The starting design is a 125-residue nanobody (VHH) that rests all three CDR loops on a largely helical face of its target, a DPANN-group protein containing the ferredoxin-like fold domain of large ribosomal subunit protein uL30.

Target sequence: MEKVAVVLIRSRIGTDIRIKDALDRLSLRKKMVCSVFDKSPSLMGMLERVKDYATYGEISDETFKLLSEKRKDRKAGSGSKSSVFFLAPPKGGFERKGIKVPFSNGGVLGYRKEKMNDLILKMI

Starting design: QVQLQESGGGLVQAGGSLRLSCTTSGFTDDYYLLSWFRQAPGEEREFVGAILSGGSGTYYADSVKGRFTISRDNAKNTFYLQMNSLKTEDTAVYYCAAKSISYYGKRNPSVYRYWGQGTQVTVSS

Predicted complex (target, then binder):
Amino acid sequence: MEKVAVVLIRSRIGTDIRIKDALDRLSLRKKMVCSVFDKSPSLMGMLERVKDYATYGEISDETFKLLSEKRKDRKAGSGSKSSVFFLAPPKGGFERKGIKVPFSNGGVLGYRKEKMNDLILKMI
Amino acid sequence: QVQLQESGGGLVQAGGSLRLSCTTSGFTDDYYLLSWFRQAPGEEREFVGAILSGGSGTYYADSVKGRFTISRDNAKNTFYLQMNSLKTEDTAVYYCAAKSISYYGKRNPSVYRYWGQGTQVTVSS
């Protein structure tokens, strides 16, 4: 099963209740928290709703393995189908156009497809 | 420049054991997948197994699971393929290879950027 990682980039303070609810369901409680889920159409729809606050994309089994080895899974042993990790800021920083610009335009936010692997590896 | 070099190939009787070594150098990234492939005459290269550099994950083809073990010695920049209970169908040229873990397809030789020269393993009946 292909996995998707999502990292909260922008503060959720001052967001409307629908965004906060979606972030809560994604276990994105504070900046630099990373959640990992099995890919599904419903997940991708929820991620679209929060694309202005988070970055996400598909990660390989190898990336997930390293992530799990280098960071403590905060949901380990809970029976949850998702995993949650506290990450460090990326080595070398985020994309130049910053945390308020979509990845497609040279920034950080939203869907980055398989480039999510590169980001996760800089944050562990 | 990344370099990989195999050693340890040879002739062995069916049921026997052999250990291959792959010495690595020139890696600049913190993480890669280090893999063994094999190729019998007239066949395509076949994934044998892999070990995650910078971590502990190992992966095996079904045909070798339980018989082959991959390990590494970080101090020697070397990873190994321990082959036990060898069969005549294990006869092939064995290659070590490496790829970035950002690319999918650990079983697909086309995604591996770096390759060794190969070492012949021949299993006699």

Residues are numbered sequentially along each chain, not by an antibody scheme. The site combines the target's nonpolar Leu66 and Leu121 with charged neighbours, among them Glu62, Glu69 and Asp118. The binder's CDR2 lies along the helix bearing target Leu66, while CDR1 and CDR3 reach from that helix toward the target's C-terminal region. All structures and changes in binding described here are computed, and none is confirmed by measurement. Each candidate is compared with the baseline, the best design so far.

## Candidate 1: Leu52Arg/Ser102Asn

In CDR2, Leu52 rests against target Glu62, Lys65 and Leu66; in CDR3, Ser102 hydrogen-bonds to target Asp118 and, through its backbone, Asn117. With both substitutions, the binder is predicted to bind far less avidly. No reliable pose emerges. Forcing a charge against a leucine may be costly, but the two effects cannot be separated.

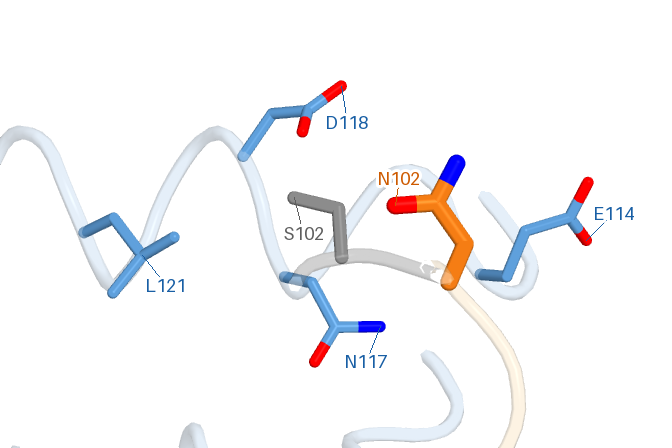
Ser102Asn beside target Asn117, Asp118 and Leu121, with the old side chain gray, the new one orange and target residues blue. Throughout, dashed lines are the polar contacts of just the one model drawn; a bond that most other predictions lack is treated as absent in the text.

## Candidate 2: Ile101Ser

Ile101 of CDR3 nestles against target Glu62, Leu66 and Leu121, and its backbone hydrogen-bonds to target Ser60. Once serine replaces it, binding is expected to decrease sharply. The complex cannot be modelled with confidence, but a small polar side chain probably leaves the target's leucines uncovered.

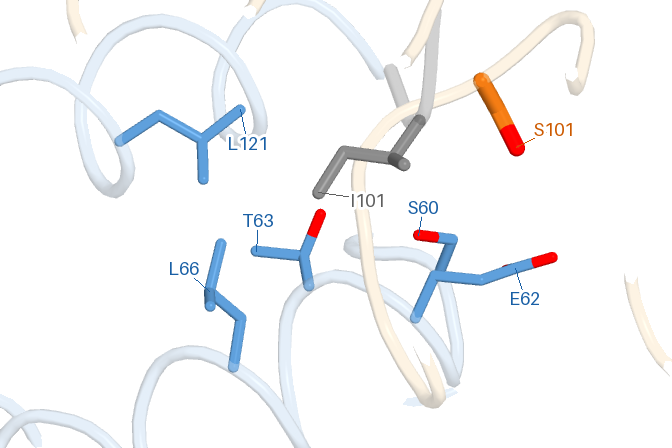
Ile101Ser near target Ser60, Glu62, Leu66 and Leu121.

## Candidate 3: Leu33Tyr/Ser53Phe

Leu33 of CDR1 touches target Glu62, whereas Ser53 of CDR2 has no steady partner. Against the baseline, this variant loses on predicted affinity. Its placement is uncertain; either aromatic ring might crowd the loops.

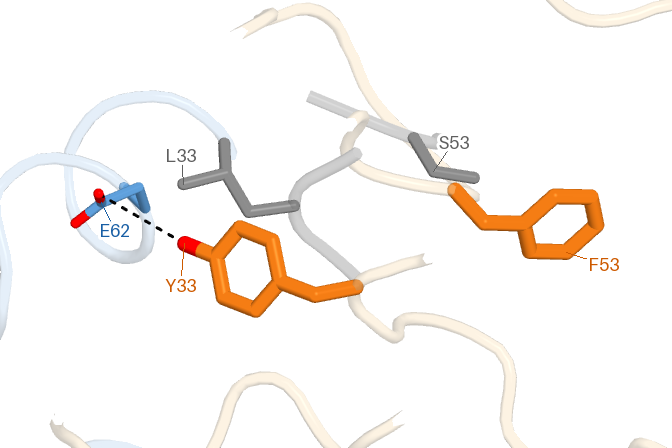
Leu33Tyr/Ser53Phe with target Glu62.

## Candidate 4: Gly55Phe/Ser102Arg

Gly55 of CDR2 grazes target Leu66 and Glu69, and binder Ser102 bonds to target Asn117 and Asp118. When both are enlarged, computed binding is weakened, and no dependable pose results. Arginine might seem suited to a nearby aspartate, but bulk at either position may outweigh that attraction.

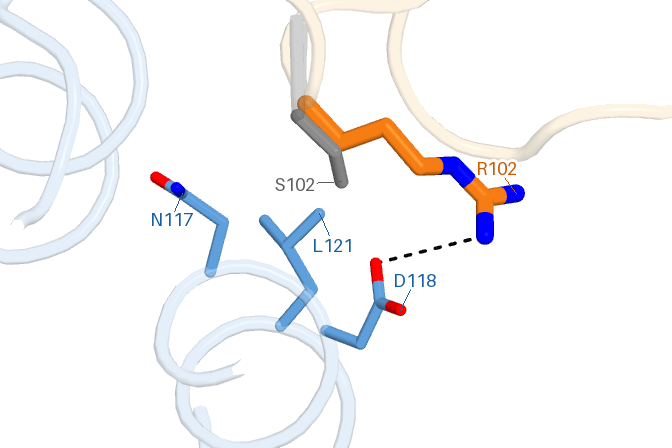
Ser102Arg beside target Asn117, Asp118 and Leu121.

## Candidate 5: Ile101Thr

This substitution keeps the branched shape of binder Ile101, which lies against target Leu66 and Leu121. Were the binder to take it on, the expected result would be a large loss of binding. The new contacts are unresolved, but branching alone seems insufficient: threonine is shorter and brings a hydroxyl to a nonpolar patch.

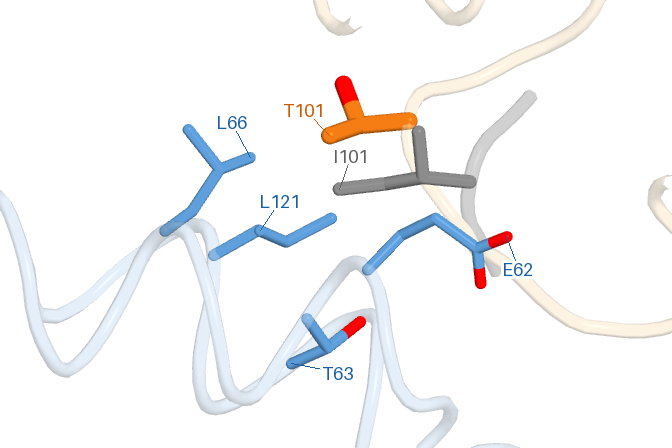
Ile101Thr laid onto the baseline pose, near target Leu66 and Leu121.

## Candidate 6: Ser56His/Ile101Gly

Ser56 of CDR2 hydrogen-bonds to target Glu69 through side chain and backbone, while binder Ile101 covers the target's leucines. With this pair, the binder is predicted to bind much less avidly, and its pose is unsettled. Removing the side chain at 101 could suffice, judging by serine and threonine there, though histidine may contribute.

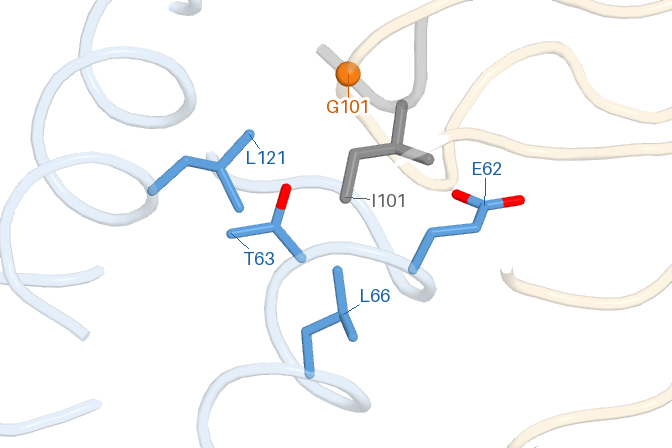
Ile101Gly superimposed on the baseline pose, with target Glu62, Thr63, Leu66 and Leu121.

## Candidate 7: Gly57Trp/Ile101Ser

Gly57 of CDR2 only brushes target Lys65 and Glu69; binder Ile101 meets target Glu62, Leu66 and Leu121. Once both are replaced, binding is expected to fall steeply. No trustworthy structure is available, and since Ile101Ser alone fares similarly, little can be inferred about tryptophan.

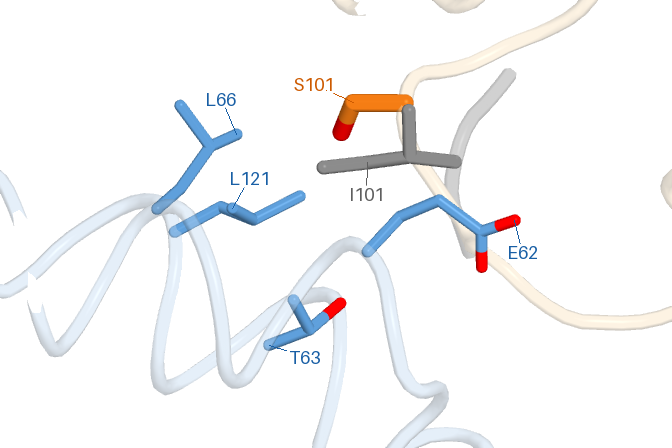
Ile101Ser laid onto the baseline pose, facing target Glu62, Leu66 and Leu121.

## Candidate 8: Gly54Arg/Ser56Ala

In CDR2, the Gly54 backbone hydrogen-bonds to target Lys70, and Ser56 holds target Glu69. Against the baseline, still the starting design, this variant loses on computed affinity. Its geometry is uncertain. Alanine lacks the bonding hydroxyl, and arginine puts positive charge near a lysine, so either could be responsible.

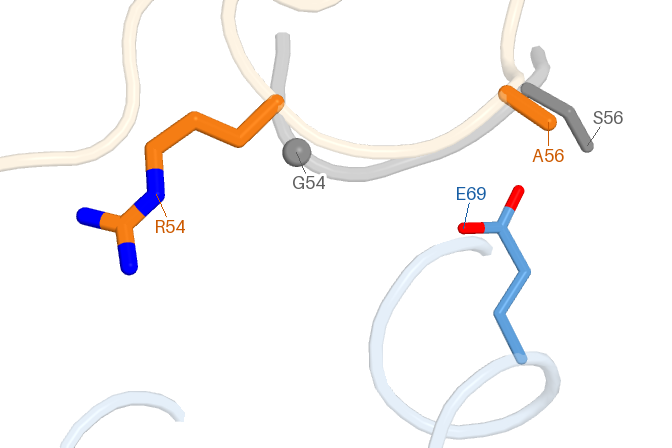
Gly54Arg/Ser56Ala with target Glu69.

## Candidate 9: Tyr31Asn/Gly57Thr

Tyr31 of CDR1 lies against target Leu66, Lys70 and Ile124, while binder Gly57 skims target Lys65 and Glu69. When these substitutions are introduced, predicted binding is greatly improved, and this becomes the baseline.

Asn31 touches target Leu121. Thr57 leans on target Lys65 and hydrogen-bonds to target Glu69 through hydroxyl and backbone. Elsewhere, binder Tyr59 gains a hydrogen bond to target Asp61 and binder Lys99 a salt bridge to target Glu62, while binder Ser102 loses its backbone bond to target Asn117. Threonine plausibly suits this helix by offering a hydroxyl to the carboxylate and a methyl to the lysine's hydrocarbon stem, but its share of the gain is not isolated.

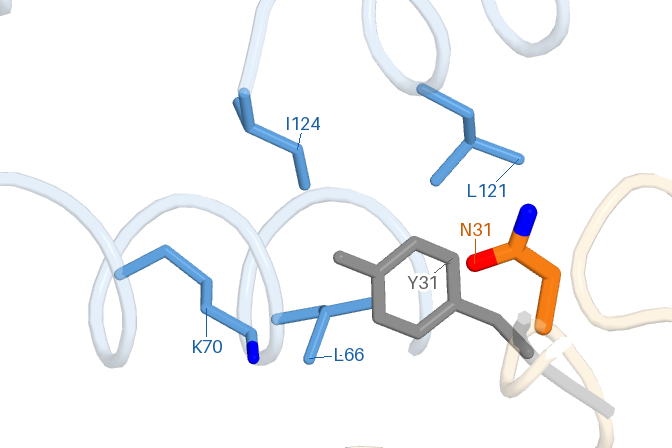
Tyr31Asn among target Leu66, Lys70, Leu121 and Ile124.

## Candidate 10: Ser56Thr/Lys106Arg

Binder Ser56 bonds to target Glu69, and Lys106 of CDR3 forms a salt bridge with target Glu62. Were the binder to adopt both substitutions, the predicted result would be an improvement in binding, so both are carried forward.

Thr56 and Arg106 keep the same partners, and binder Lys99 loses its salt bridge. The contacts do not explain the gain; threonine might steady the loop, or arginine might engage the carboxylate better.

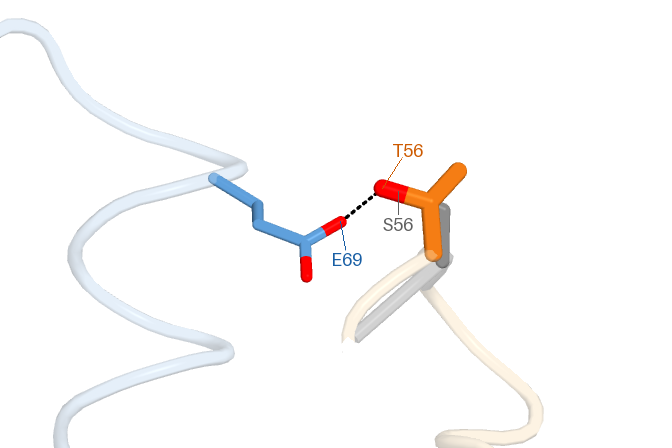
Ser56Thr beside target Glu69.

## Candidate 11: Leu52Tyr/Tyr59Gly

Binder Leu52 sits on target Glu62, Lys65 and Leu66; Tyr59, also in CDR2, bonds to target Asp61 and touches target Glu62. With these substitutions, the binder is expected to bind far less avidly. No clear pose emerges. Crowding at 52 and the missing ring at 59 are both plausible causes.

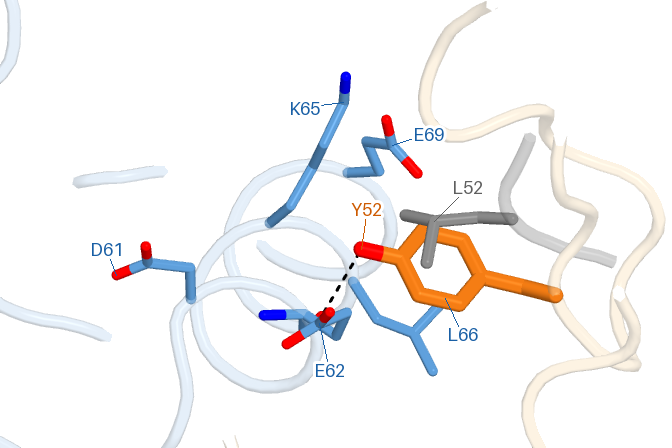
Leu52Tyr near target Glu62, Lys65 and Leu66.

## Candidate 12: Ile101Leu

Binder Ile101 still contacts target Glu62, Leu66 and Leu121, with a backbone bond to target Ser60. Once leucine takes its place, binding is expected to increase, and the substitution joins the baseline.

Leu101 keeps the packing partners but loses the backbone bond, while binder Tyr104 gains contact with target Asn117. Leucine probably fits the same nonpolar volume to the patch more comfortably.

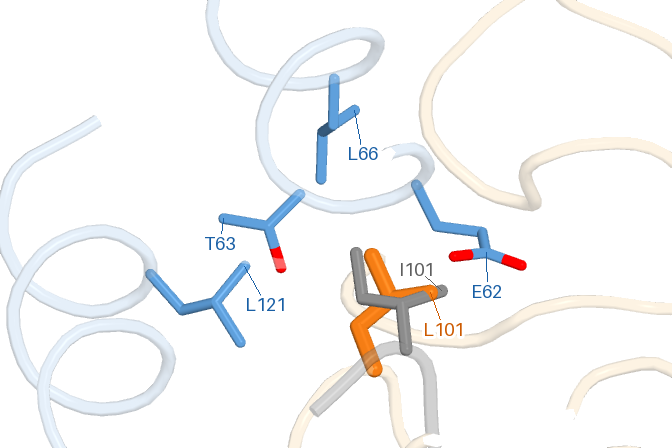
Ile101Leu against target Glu62, Thr63, Leu66 and Leu121.

## Candidate 13: Gly55Ala

Binder Gly55 makes only glancing contact with target Leu66 and Glu69. Against the baseline, the alanine variant loses on predicted affinity.

Ala55 presses on target Glu69, but binder Thr56 loses its hydrogen bonds to that residue and binder Thr57 loses its backbone bond. Even a methyl group appears to disturb the loop's grip on the carboxylate.

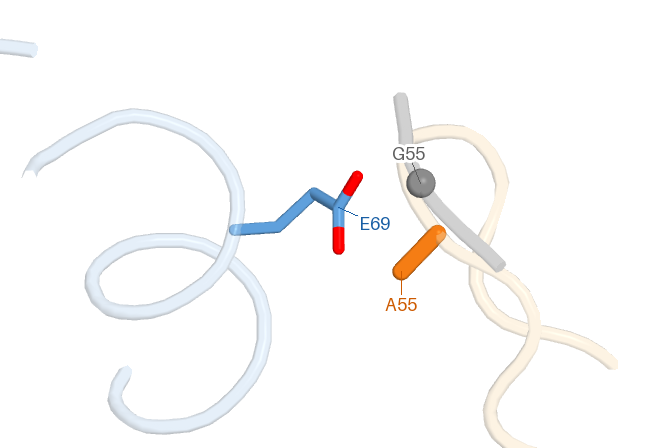
Gly55Ala beside target Glu69.

## Candidate 14: Asn31Ile/Tyr104Ser

Binder Asn31 touches target Leu121. Tyr104 of CDR3 lies against target Ile59, Ser60, Glu114 and Asn117, hydrogen-bonding to the last and to the target backbone at Glu58 and Ser60. When both are substituted, computed binding is greatly weakened, leaving no reliable pose. Serine probably cannot span the tyrosine's site, though isoleucine may add to the cost.

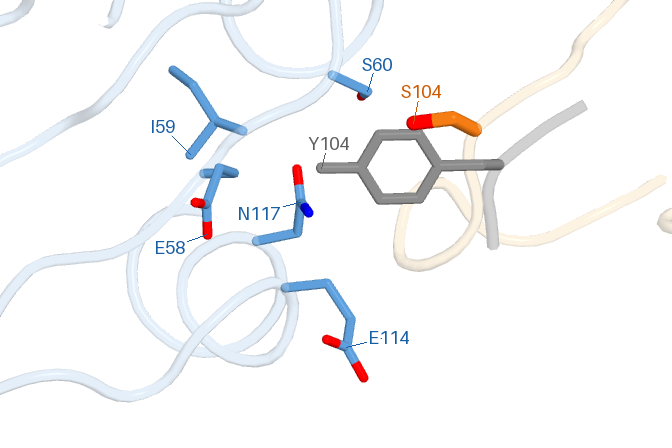
Tyr104Ser with target Glu58, Ile59, Ser60, Glu114 and Asn117.

## Candidate 15: Arg106Tyr

Binder Arg106 lies against target Glu62 and forms a salt bridge with it. Were tyrosine to replace it, the predicted result would be a large loss of binding. The pose is uncertain, but removing a positive charge beside target Asp61 and Glu62 is a likely cause.

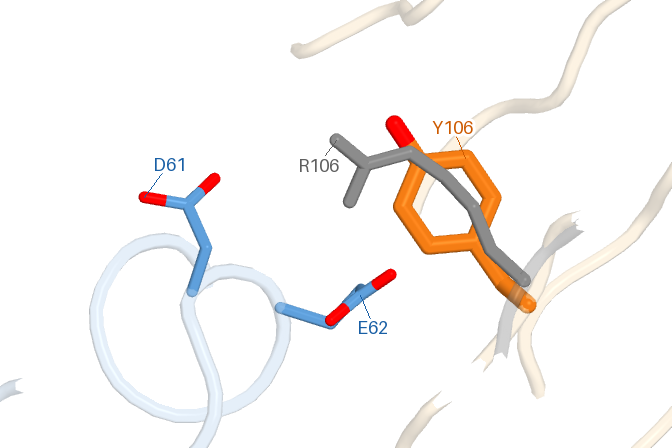
Arg106Tyr laid onto the baseline pose, near target Asp61 and Glu62.

## Candidate 16: Asn31Tyr/Tyr104Ser

Binder Asn31 contacts target Leu121, and binder Tyr104 bridges the target's Ser60 loop and Asn117 helix. With this pair, the binder is predicted to bind less avidly.

Tyr31 reaches target Leu66, Lys70, Leu121 and Ile124, and binder Asp30 gains a salt bridge to target Lys91, but Ser104 merely grazes target Ser60. The added CDR1 contacts apparently fail to offset those lost at 104, although neither substitution is tested alone.

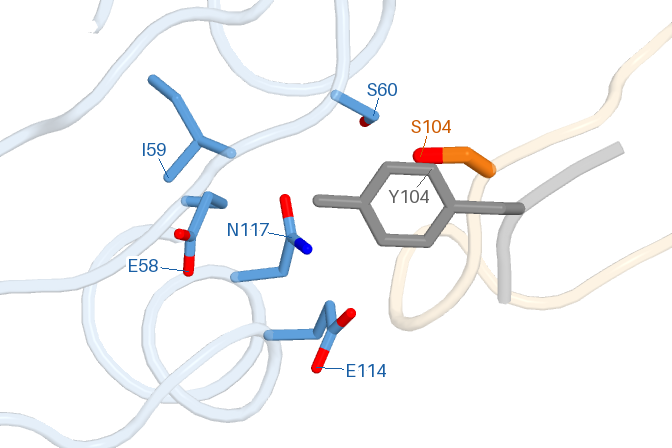
Tyr104Ser near target Ile59, Ser60 and Asn117.

## The resulting design

The best design overall is candidate 12, which carries Tyr31Asn/Ser56Thr/Gly57Thr/Ile101Leu/Lys106Arg. It is predicted to bind far better than the starting design, and its interface is modelled with confidence.

Final sequence: QVQLQESGGGLVQAGGSLRLSCTTSGFTDDNYLLSWFRQAPGEEREFVGAILSGGTTTYYADSVKGRFTISRDNAKNTFYLQMNSLKTEDTAVYYCAAKSLSYYGRRNPSVYRYWGQGTQVTVSS

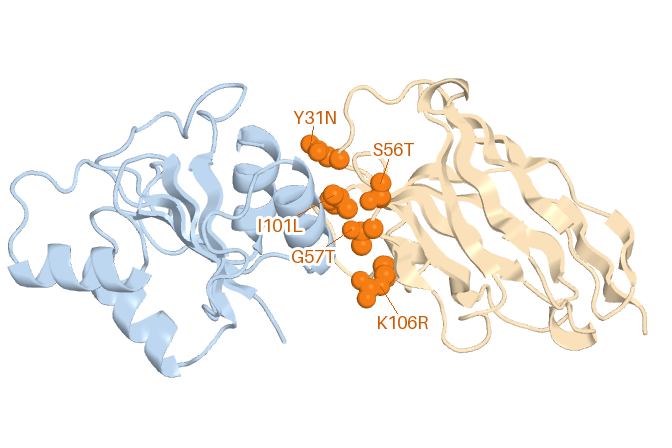
The whole final complex, with the target pale blue, the binder pale orange and side chains that differ from the start as orange spheres.

The predictions favor a binder that covers the target's leucines with aliphatic side chains: Leu52 against target Leu66, and Leu101 against target Leu66 and Leu121. Around this core they favor partners for the acidic residues. Binder Thr56 and Thr57 offer hydroxyls and backbone to target Glu69, Arg106 supplies positive charge to target Glu62, and Tyr59 and Ser102 hydrogen-bond to target Asp61 and Asp118, respectively. Binder Tyr104 provides a ring and hydroxyl that span loop and helix, while asparagine suffices at 31.

Single substitutions argue against small polar residues at binder position 101, even a methyl on Gly55, and trading the charge at 106 for tyrosine. Paired substitutions suggest, less firmly, avoiding bulkier residues at 33, 52 to 54 and 102, loss of the hydroxyl at 56, and removal of the rings at 59 and 104.